Designing an antibody Fv against an archaeal heme-binding protein

This site on a heme-binding protein from a Nitrososphaerota archaeon poses a mixed chemical problem. Its strand from L105 to V107 offers greasy side chains and polar backbone, right beside a loop bearing charged E109 and polar N110. A binder must accommodate both. Every structure and binding outcome here is computed rather than measured.

Target sequence: MLIVPTLSLDEAHRATEAGKRKAEQMNVKVSIATVNERGDVILLERMDGAGYLSPKIALGKAAAIAFLKRPWQDLEQRVRDNPVFYSGISVATHGGVLFGRGGVLVVKENQVVGGVGVSGAKSDEDEAIASEAVKAIG

Starting Fv, the first lead: VH: QVQLKESGPGLVAPSQSLSITCTVSGFSLTYYNVHWVRQPPGKGLEWLGIILGDGYPKYDSALMSRLSISKDNSKSQVFLKMNSLQSTDTAMYYCASMIIRRKRRYMYWGQGTLVTVSA VL: DVLMTQTPLSLPVSLGDQASISCRSSQIHKYYIVINSFEWYLQKPGQSPKLLIYKVSNLASGVPDRFSGSGSGTDFTLKISGVEAEDLGVYYCFQMDFQTNTFGGGTQLEIK

Co-folded model of the target and the binder:
């Protein structure tokens, strides 16, 4: 059995609370998803007033970067260059991964331990909320 | 009892390749990562790379074109190879691993092996 | 590339003084964050380095509690609350990033 670092439920709660505070400061309503290194959900919260699709999209954004072990910076150009392929991955996973800005990876000891995805505001706002959320971990 | 020991060539000519073997005991390479670190004489520590328990290597970005790290889990050995040696590659070379025992972390280092690159 | 700036380069102290050593990383990552991946090492003359602090603030086994680590983001600090003669040597910070790891340049702790 490999001894690997992991992302805990307590860390997911801290990230989600920080993300909600940031969303309130920005006067937006979002969903915030925290996933493990395989892209499995640890915690998903929808703020009151966030759009109906935002929980699924937040989870899909987090899962995409965590499962592929690639930050959005690495994925963004690839998705732009081949949108049919990446949309196809979303279809093949039944919406389990979604390729869009608003996710931030969490790294411990040179390894991806999970990620946070946000949806419900503009894409740069979603990303800022995700960034603030992951800063509260640790 | 955890130990790491480096075995290297000592003296190497410029432009040739360096090969160092880190032999470990007291822990399994399938569970623990191994770092390679060097220290030029009179200078600070310089991280070279790591090999993860699953066998995935990562390297210093400036050196990655010249470095290769691999391992043989069954022989408890980790290998460092560096190509195109220069005099600036003269250093003490260490392998090191962070080991967890009873929820405590211990960083074990080998004693190091000196590699001199001399024309 | 990450640049690790460690200060001071030399730190003369009297026995019993408090000592403080700082490290600053040159980069904050927007699309990933590195958590609990910062360590402090002491290297005495003729010896391999010894781990003092892991995960930013945790004491390694056998390290006295006069040592403490703190920090977050890009700024990290090691403090010694009562320097003893056995604390002399060169201190290095070490940050693990996603793909690469970096040592600080070192701080020589010496008795004045």
């Amino acid at each position: 059995m490999l001894i690997v670092p992991t992302l805990s439920l307590d860390e997911a709660h801290r990230a989600t609370e920080a993300g909600k505070r940031k969303a309130e400061q920005m006067n937006v309503k979002v969903s915030i998803a925290t996933v493990n290194e395989r892209g499995d959900v640890i915690l998903l919260e929808r703020m009151d007033g966030a759009g109906y699709l935002s929980p699924k999209i937040a989870l899909g954004k987090a899962a995409a970067i965590a499962f592929l072990k690639r930050p959005w910076q690495d994925l963004e150009q690839r998705v732009r260059d081949n949108p049919v392929f990446y949309s196809g991955i979303s279809v093949a996973t039944h919406g389990g991964v979604l390729f869009g800005r608003g996710g931030v990876l969490v790294v411990k000891e040179n390894q991806v331990v999970g990620g946070v995805g946000v949806s419900g505001a503009k894409s740069d706002e979603d990303e800022a909320i995700a960034s603030e959320a992951v800063k509260a971990i640790g | 009892q955890v130990q790491l020991k480096e075995s290297g060539p000592g003296l190497v000519a410029p432009s040739q390749s360096l090969s160092i073997t880190c032999t470990v005991s007291g822990f399994s390479l399938t569970y623990y990562n191994v770092h390679w670190v060097r220290q030029p004489p009179g200078k600070g520590l310089e991280w070279l790379g790591i090999i993860l328990g699953d066998g995935y290597p990562k390297y210093d970005s400036a050196l990655m074109s010249r470095l290769s790290i691999s391992k043989d889990n069954s022989k408890s050995q980790v290998f460092l190879k560096m190509n195109s040696l220069q005099s600036t590659d003269t250093a003490m070379y260490y392998c090191a691993s962070m080991i967890i025992r009873r929820k405590r972390r211990y960083m074990y280092w080998g004693q190091g092996t000196l590699v001199t690159v001399s024309a | 590339d990450v640049l690790m700036t460690q200060t001071p380069l030399s730190l003369p102290v009297s026995l019993g003084d408090q000592a403080s050593i700082s490290c600053r990383s040159s980069q904050i990552h927007k699309y990933y964050i590195v958590i609990n991946s910062f360590e402090w090492y002491l290297q005495k003359p003729g010896q391999s380095p010894k781990l003092l602090i892991y995960k930013v603030s945790n004491l390694a086994s056998g390290v006295p509690d006069r040592f403490s680590g703190s920090g977050s983001g890009t700024d990290f600090t090691l403090k010694i609350s009562g320097v003893e003669a056995e604390d002399l040597g060169v201190y290095y910070c070490f940050q693990m990033d996603f793909q690469t790891n970096t040592f600080g340049g070192g701080t020589q702790l010496e008795i004045k």

Numbering is sequential along each chain, and antibody residues are marked heavy or light.

1. Q: Could I to L at heavy position 100 tighten the hold on the target? A: No, the predicted hold is far looser. In the lead, this CDR-H3 isoleucine rests against target I3. Leucine is equally greasy but branches differently, yet no reliable complex emerges. That single contact hardly explains so large a loss.

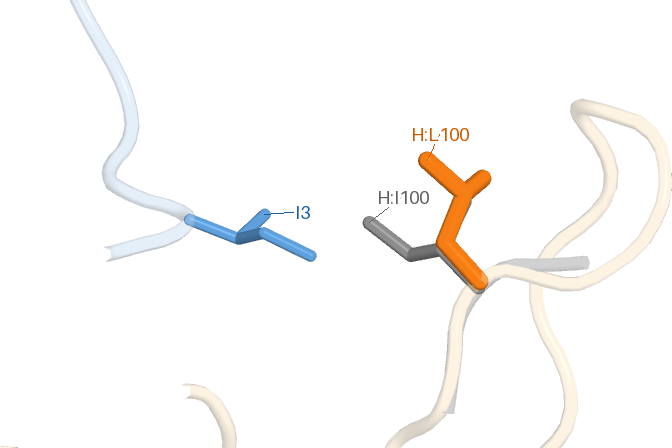
Heavy I to L at 100 near target I3, overlaid on the earlier pose, with the old side chain gray, the new orange and the target blue. The close-ups each come from a single predicted structure, whose polar contacts are dashed; the discussion ignores those that don't recur across predictions.

2. Q: What is the binding consequence of K to M at heavy position 58? A: Predicted binding is enhanced, and this variant becomes the current lead. The CDR-H2 lysine hydrogen-bonds to the backbone of target N110, whereas methionine lies against that residue. Plausibly, an uncharged chain is easier to shield from water here.

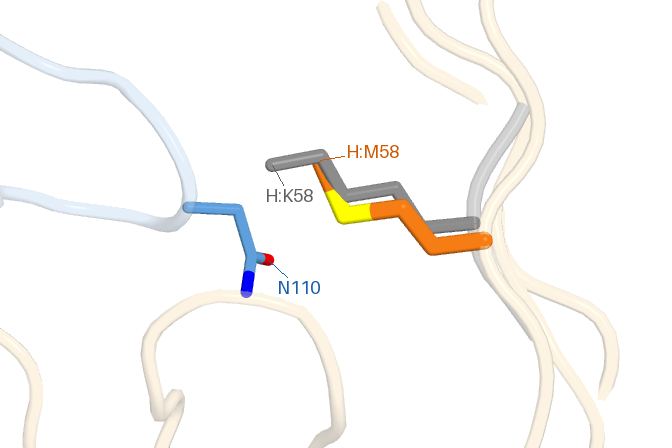
Heavy K to M at 58, with target N110.

3. Q: A basic question: what do Y to L at light position 32 and F to N at light position 98 do to affinity? A: They sharply reduce predicted affinity. In the lead, both rings meet target P71, with light Y32 also touching L105 and light F98 touching V107 and V112. The variant finds no dependable placement. Losing aromatic cover over this nonpolar patch may be why, though neither mutation is isolated.

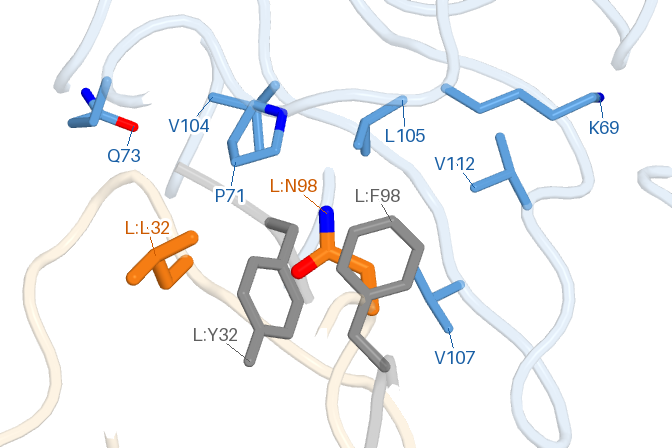
Light Y to L at 32 and F to N at 98, with target P71, L105, V107 and V112.

4. Q: Could F to S at light position 98, with N to R at light position 101, strengthen the grip? A: No, the modelled grip is far weaker, with no trustworthy pose. In CDR-L3, serine removes the ring covering target P71, V107 and V112, while bulky arginine replaces a hydrogen-bond partner of target N110. Either could be responsible.

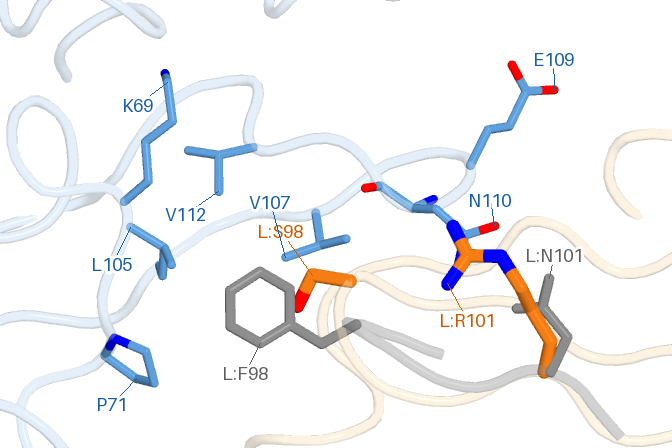
Light F to S at 98 and N to R at 101, overlaid on the earlier pose near target P71, N110 and V112.

5. Q: How does S to N at light position 37 affect binding? A: Predicted binding falls steeply. This CDR-L1 serine hydrogen-bonds to the backbone of target E109. Asparagine can also form hydrogen bonds, but the complex becomes uncertain, perhaps because its larger amide fits poorly.

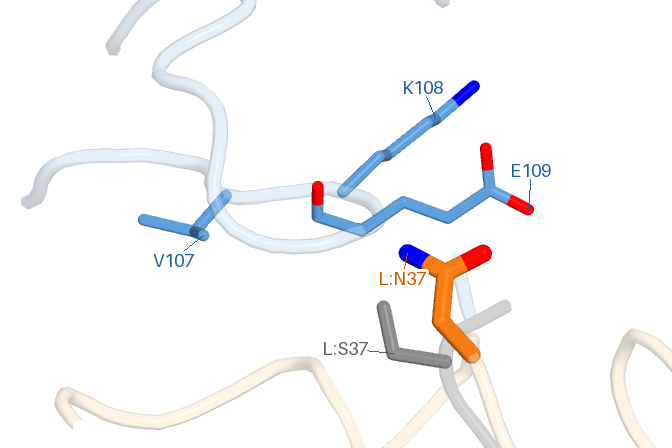
Light S to N at 37, overlaid on the earlier pose near target K108 and E109.

6. Q: What does I to K at light position 33 do to affinity? A: It greatly lowers predicted affinity, leaving no convincing pose. The isoleucine pairs its backbone with target L105 and V107, and nestles against V106, V134 and K135. Lysine probably brings an unwelcome charge into greasy surroundings, near another positive charge.

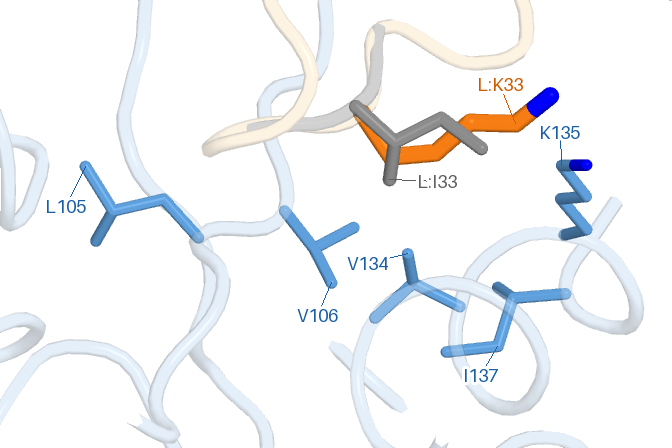
Light I to K at 33, with target V106, V134 and K135.

7. Q: Could I to V at light position 35, with S to D at light position 37, give a tighter hold? A: No, the computed hold is far looser and the placement unreliable. Light I35 pairs with the target V107 backbone and contacts V106, K108, I137 and G138. Valine merely trims it, whereas aspartate puts negative charge beside target E109. Repulsion is plausible but unproven.

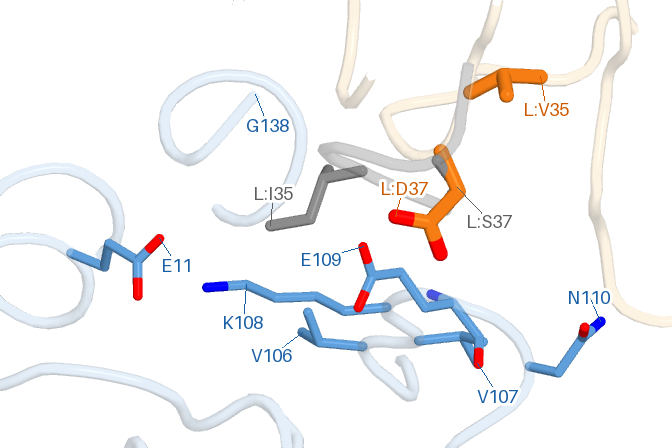
Light I to V at 35 and S to D at 37, overlaid on the earlier pose near target V107, K108 and E109.

8. Q: Can you summarise the effect of Y to I at light position 31 and S to P at light position 37? A: Predicted binding is reduced, so the lead stands. Isoleucine keeps the tyrosine's contacts with target Q73 and E127 and gains P71, but loses W72 and the backbone bond to L105. Proline forfeits the bond to target E109. Elsewhere, light I33 loses target K135, heavy L52 gains Q111, and the light F98 backbone bonds to N110. These gains apparently fail to compensate.

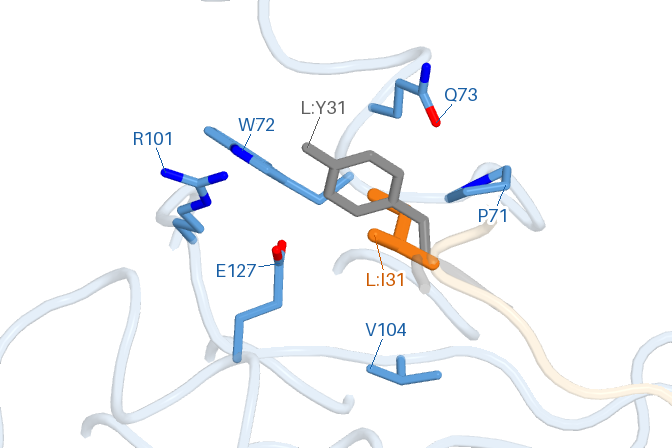
Light Y to I at 31, with target P71, W72, Q73 and E127.

9. Q: What do Y to F at heavy position 31 and I to V at light position 35 do to affinity? A: They raise predicted affinity, and both pass into the current lead. In CDR-H1, phenylalanine keeps contact with target M1 but loses L2. Valine gives up target V106 while retaining K108, I137, G138 and the V107 backbone bond. These contacts do not explain the gain, but valine's acceptance here points suspicion at the aspartate in variant 7.

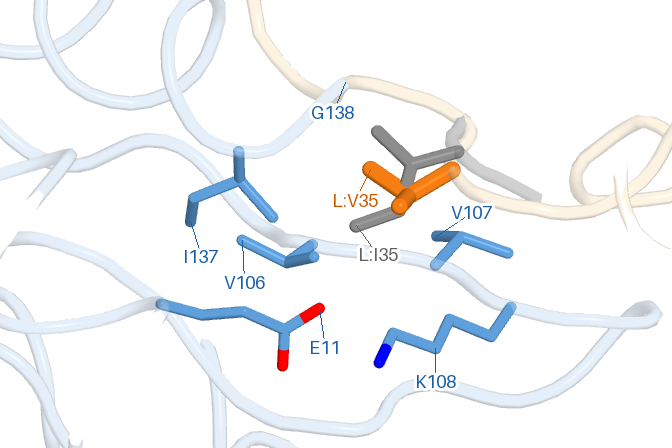
Light I to V at 35, with target V106, V107, K108 and I137.

10. Q: Could D to N at heavy position 54, with Y to S at light position 31, improve the grip? A: No, the expected grip is far weaker, with no settled pose. Heavy D54 touches target L2, and asparagine removes its charge. Serine removes the ring lying against target W72, Q73 and E127. The two effects cannot be separated.

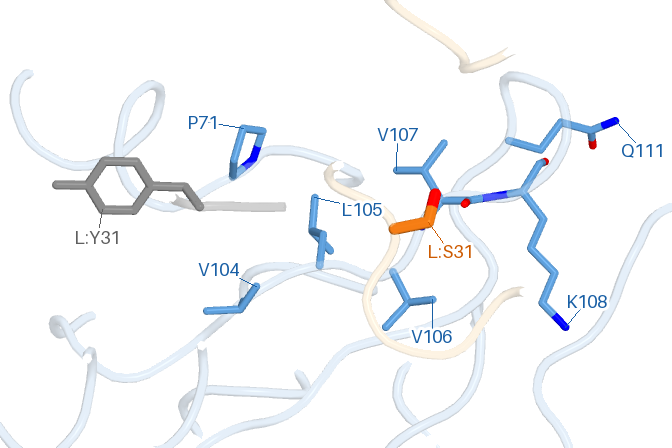
Light Y to S at 31, overlaid on the earlier pose near target P71, V104 and L105.

11. Q: What follows for binding from R to P at heavy position 105 and Y to T at light position 32? A: Predicted binding drops sharply, and no credible complex forms. Proline cannot make arginine's salt bridge with target E109, and threonine offers less cover for target L105 and V107. Both losses may contribute.

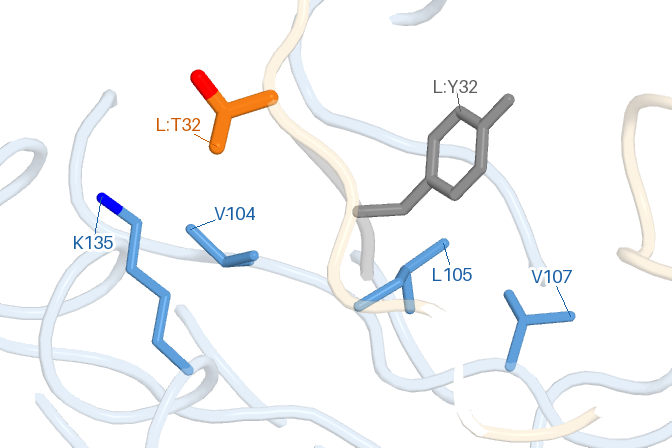
Light Y to T at 32, overlaid on the earlier pose near target L105 and V107.

12. Q: How do Y to F at light position 31 and V to P at light position 34 change affinity? A: Modelled affinity plunges, and the pose is doubtful. Phenylalanine drops only the hydroxyl of the ring beside target W72 and Q73. Light V34 just grazes target V107, but sits between residues that pair with the target's backbone. Proline may distort that stretch, though it is not tested alone.

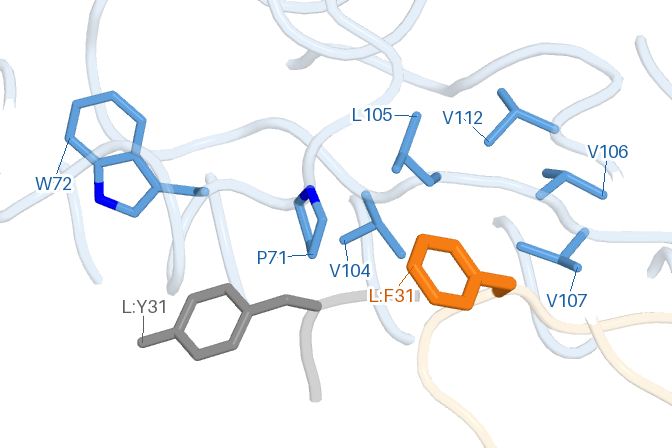
Light Y to F at 31, overlaid on the earlier pose near target P71, W72 and L105.

13. Q: Could V to E at light position 35 tighten the hold? A: No, the predicted hold is far looser, without a reliable placement. Valine lies against target K108, I137 and G138. Although K108 offers an opposite charge, this spot seems to prefer a branched hydrocarbon to a carboxylate.

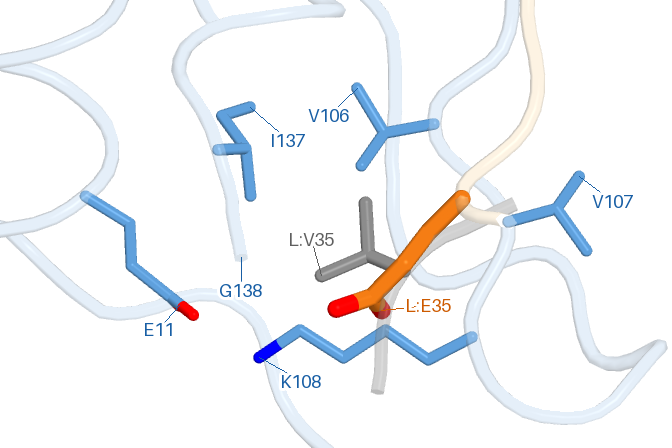
Light V to E at 35, with target K108, I137 and G138.

14. Q: What is the binding consequence of Y to G at light position 31 and F to Y at light position 98? A: Predicted binding is enhanced, and both mutations are kept. Glycine sheds the ring's contacts, but its backbone keeps the bond to target L105 and adds one to Q73. Light Y98 still covers target P71 and V112, loses V107, and hydrogen-bonds to the K69 backbone. Light I33 gains target V104 and S131. Light K30 moves onto target Q73, giving up its E127 salt bridge and S131 bond but escaping like-charged R101. Glycine may let the loop resettle, though neither mutation can claim the credit alone.

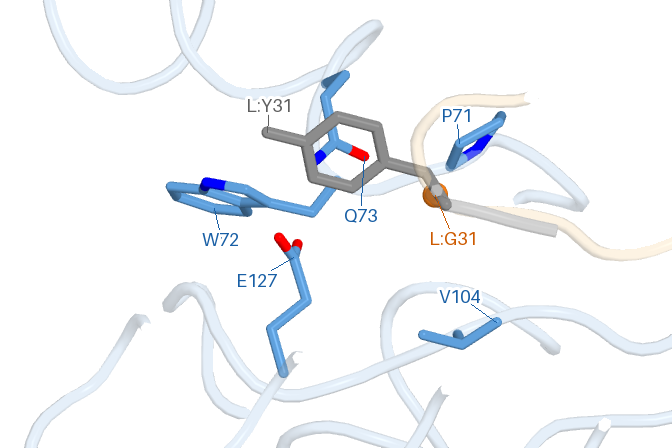
Light Y to G at 31, with target W72, Q73 and E127.

The best design combines heavy F31 and M58 with light G31, V35 and Y98. It has a confidently modelled interface and is predicted to bind far better than the start.

Final sequence: VH: QVQLKESGPGLVAPSQSLSITCTVSGFSLTFYNVHWVRQPPGKGLEWLGIILGDGYPMYDSALMSRLSISKDNSKSQVFLKMNSLQSTDTAMYYCASMIIRRKRRYMYWGQGTLVTVSA VL: DVLMTQTPLSLPVSLGDQASISCRSSQIHKGYIVVNSFEWYLQKPGQSPKLLIYKVSNLASGVPDRFSGSGSGTDFTLKISGVEAEDLGVYYCFQMDYQTNTFGGGTQLEIK

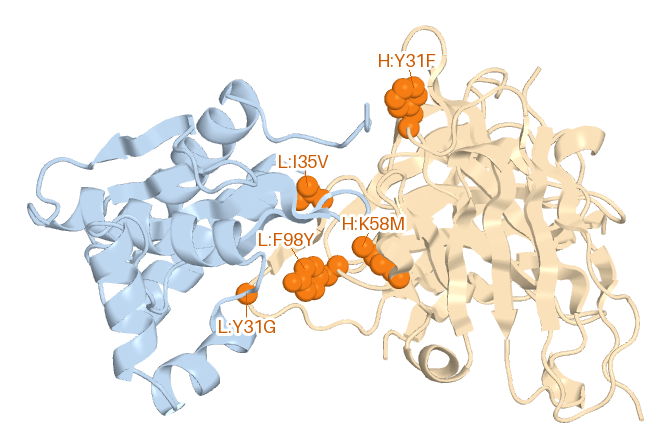
The final complex, with the target pale blue, the binder pale orange and changed side chains as orange spheres.

For this target, the predictions favor a CDR-L1 whose backbone pairs with target L105 and V107 through light positions 31, 33 and 35. They favor branched nonpolar side chains at light 33 and 35 and aromatic rings at light 32 and 98, while glycine suits light 31 when accompanied by light Y98. Around target E109 and N110, the preferred design has small, polar light S37, hydrogen-bonding light N101, positive heavy R105 and uncharged heavy M58. Near the target's N-terminus, it keeps heavy F31 and I100. The predictions argue against charge at light 33 or 35, asparagine at light 37 and leucine at heavy 100. Less certainly, they discourage proline in CDR-L1 and an acid beside target E109.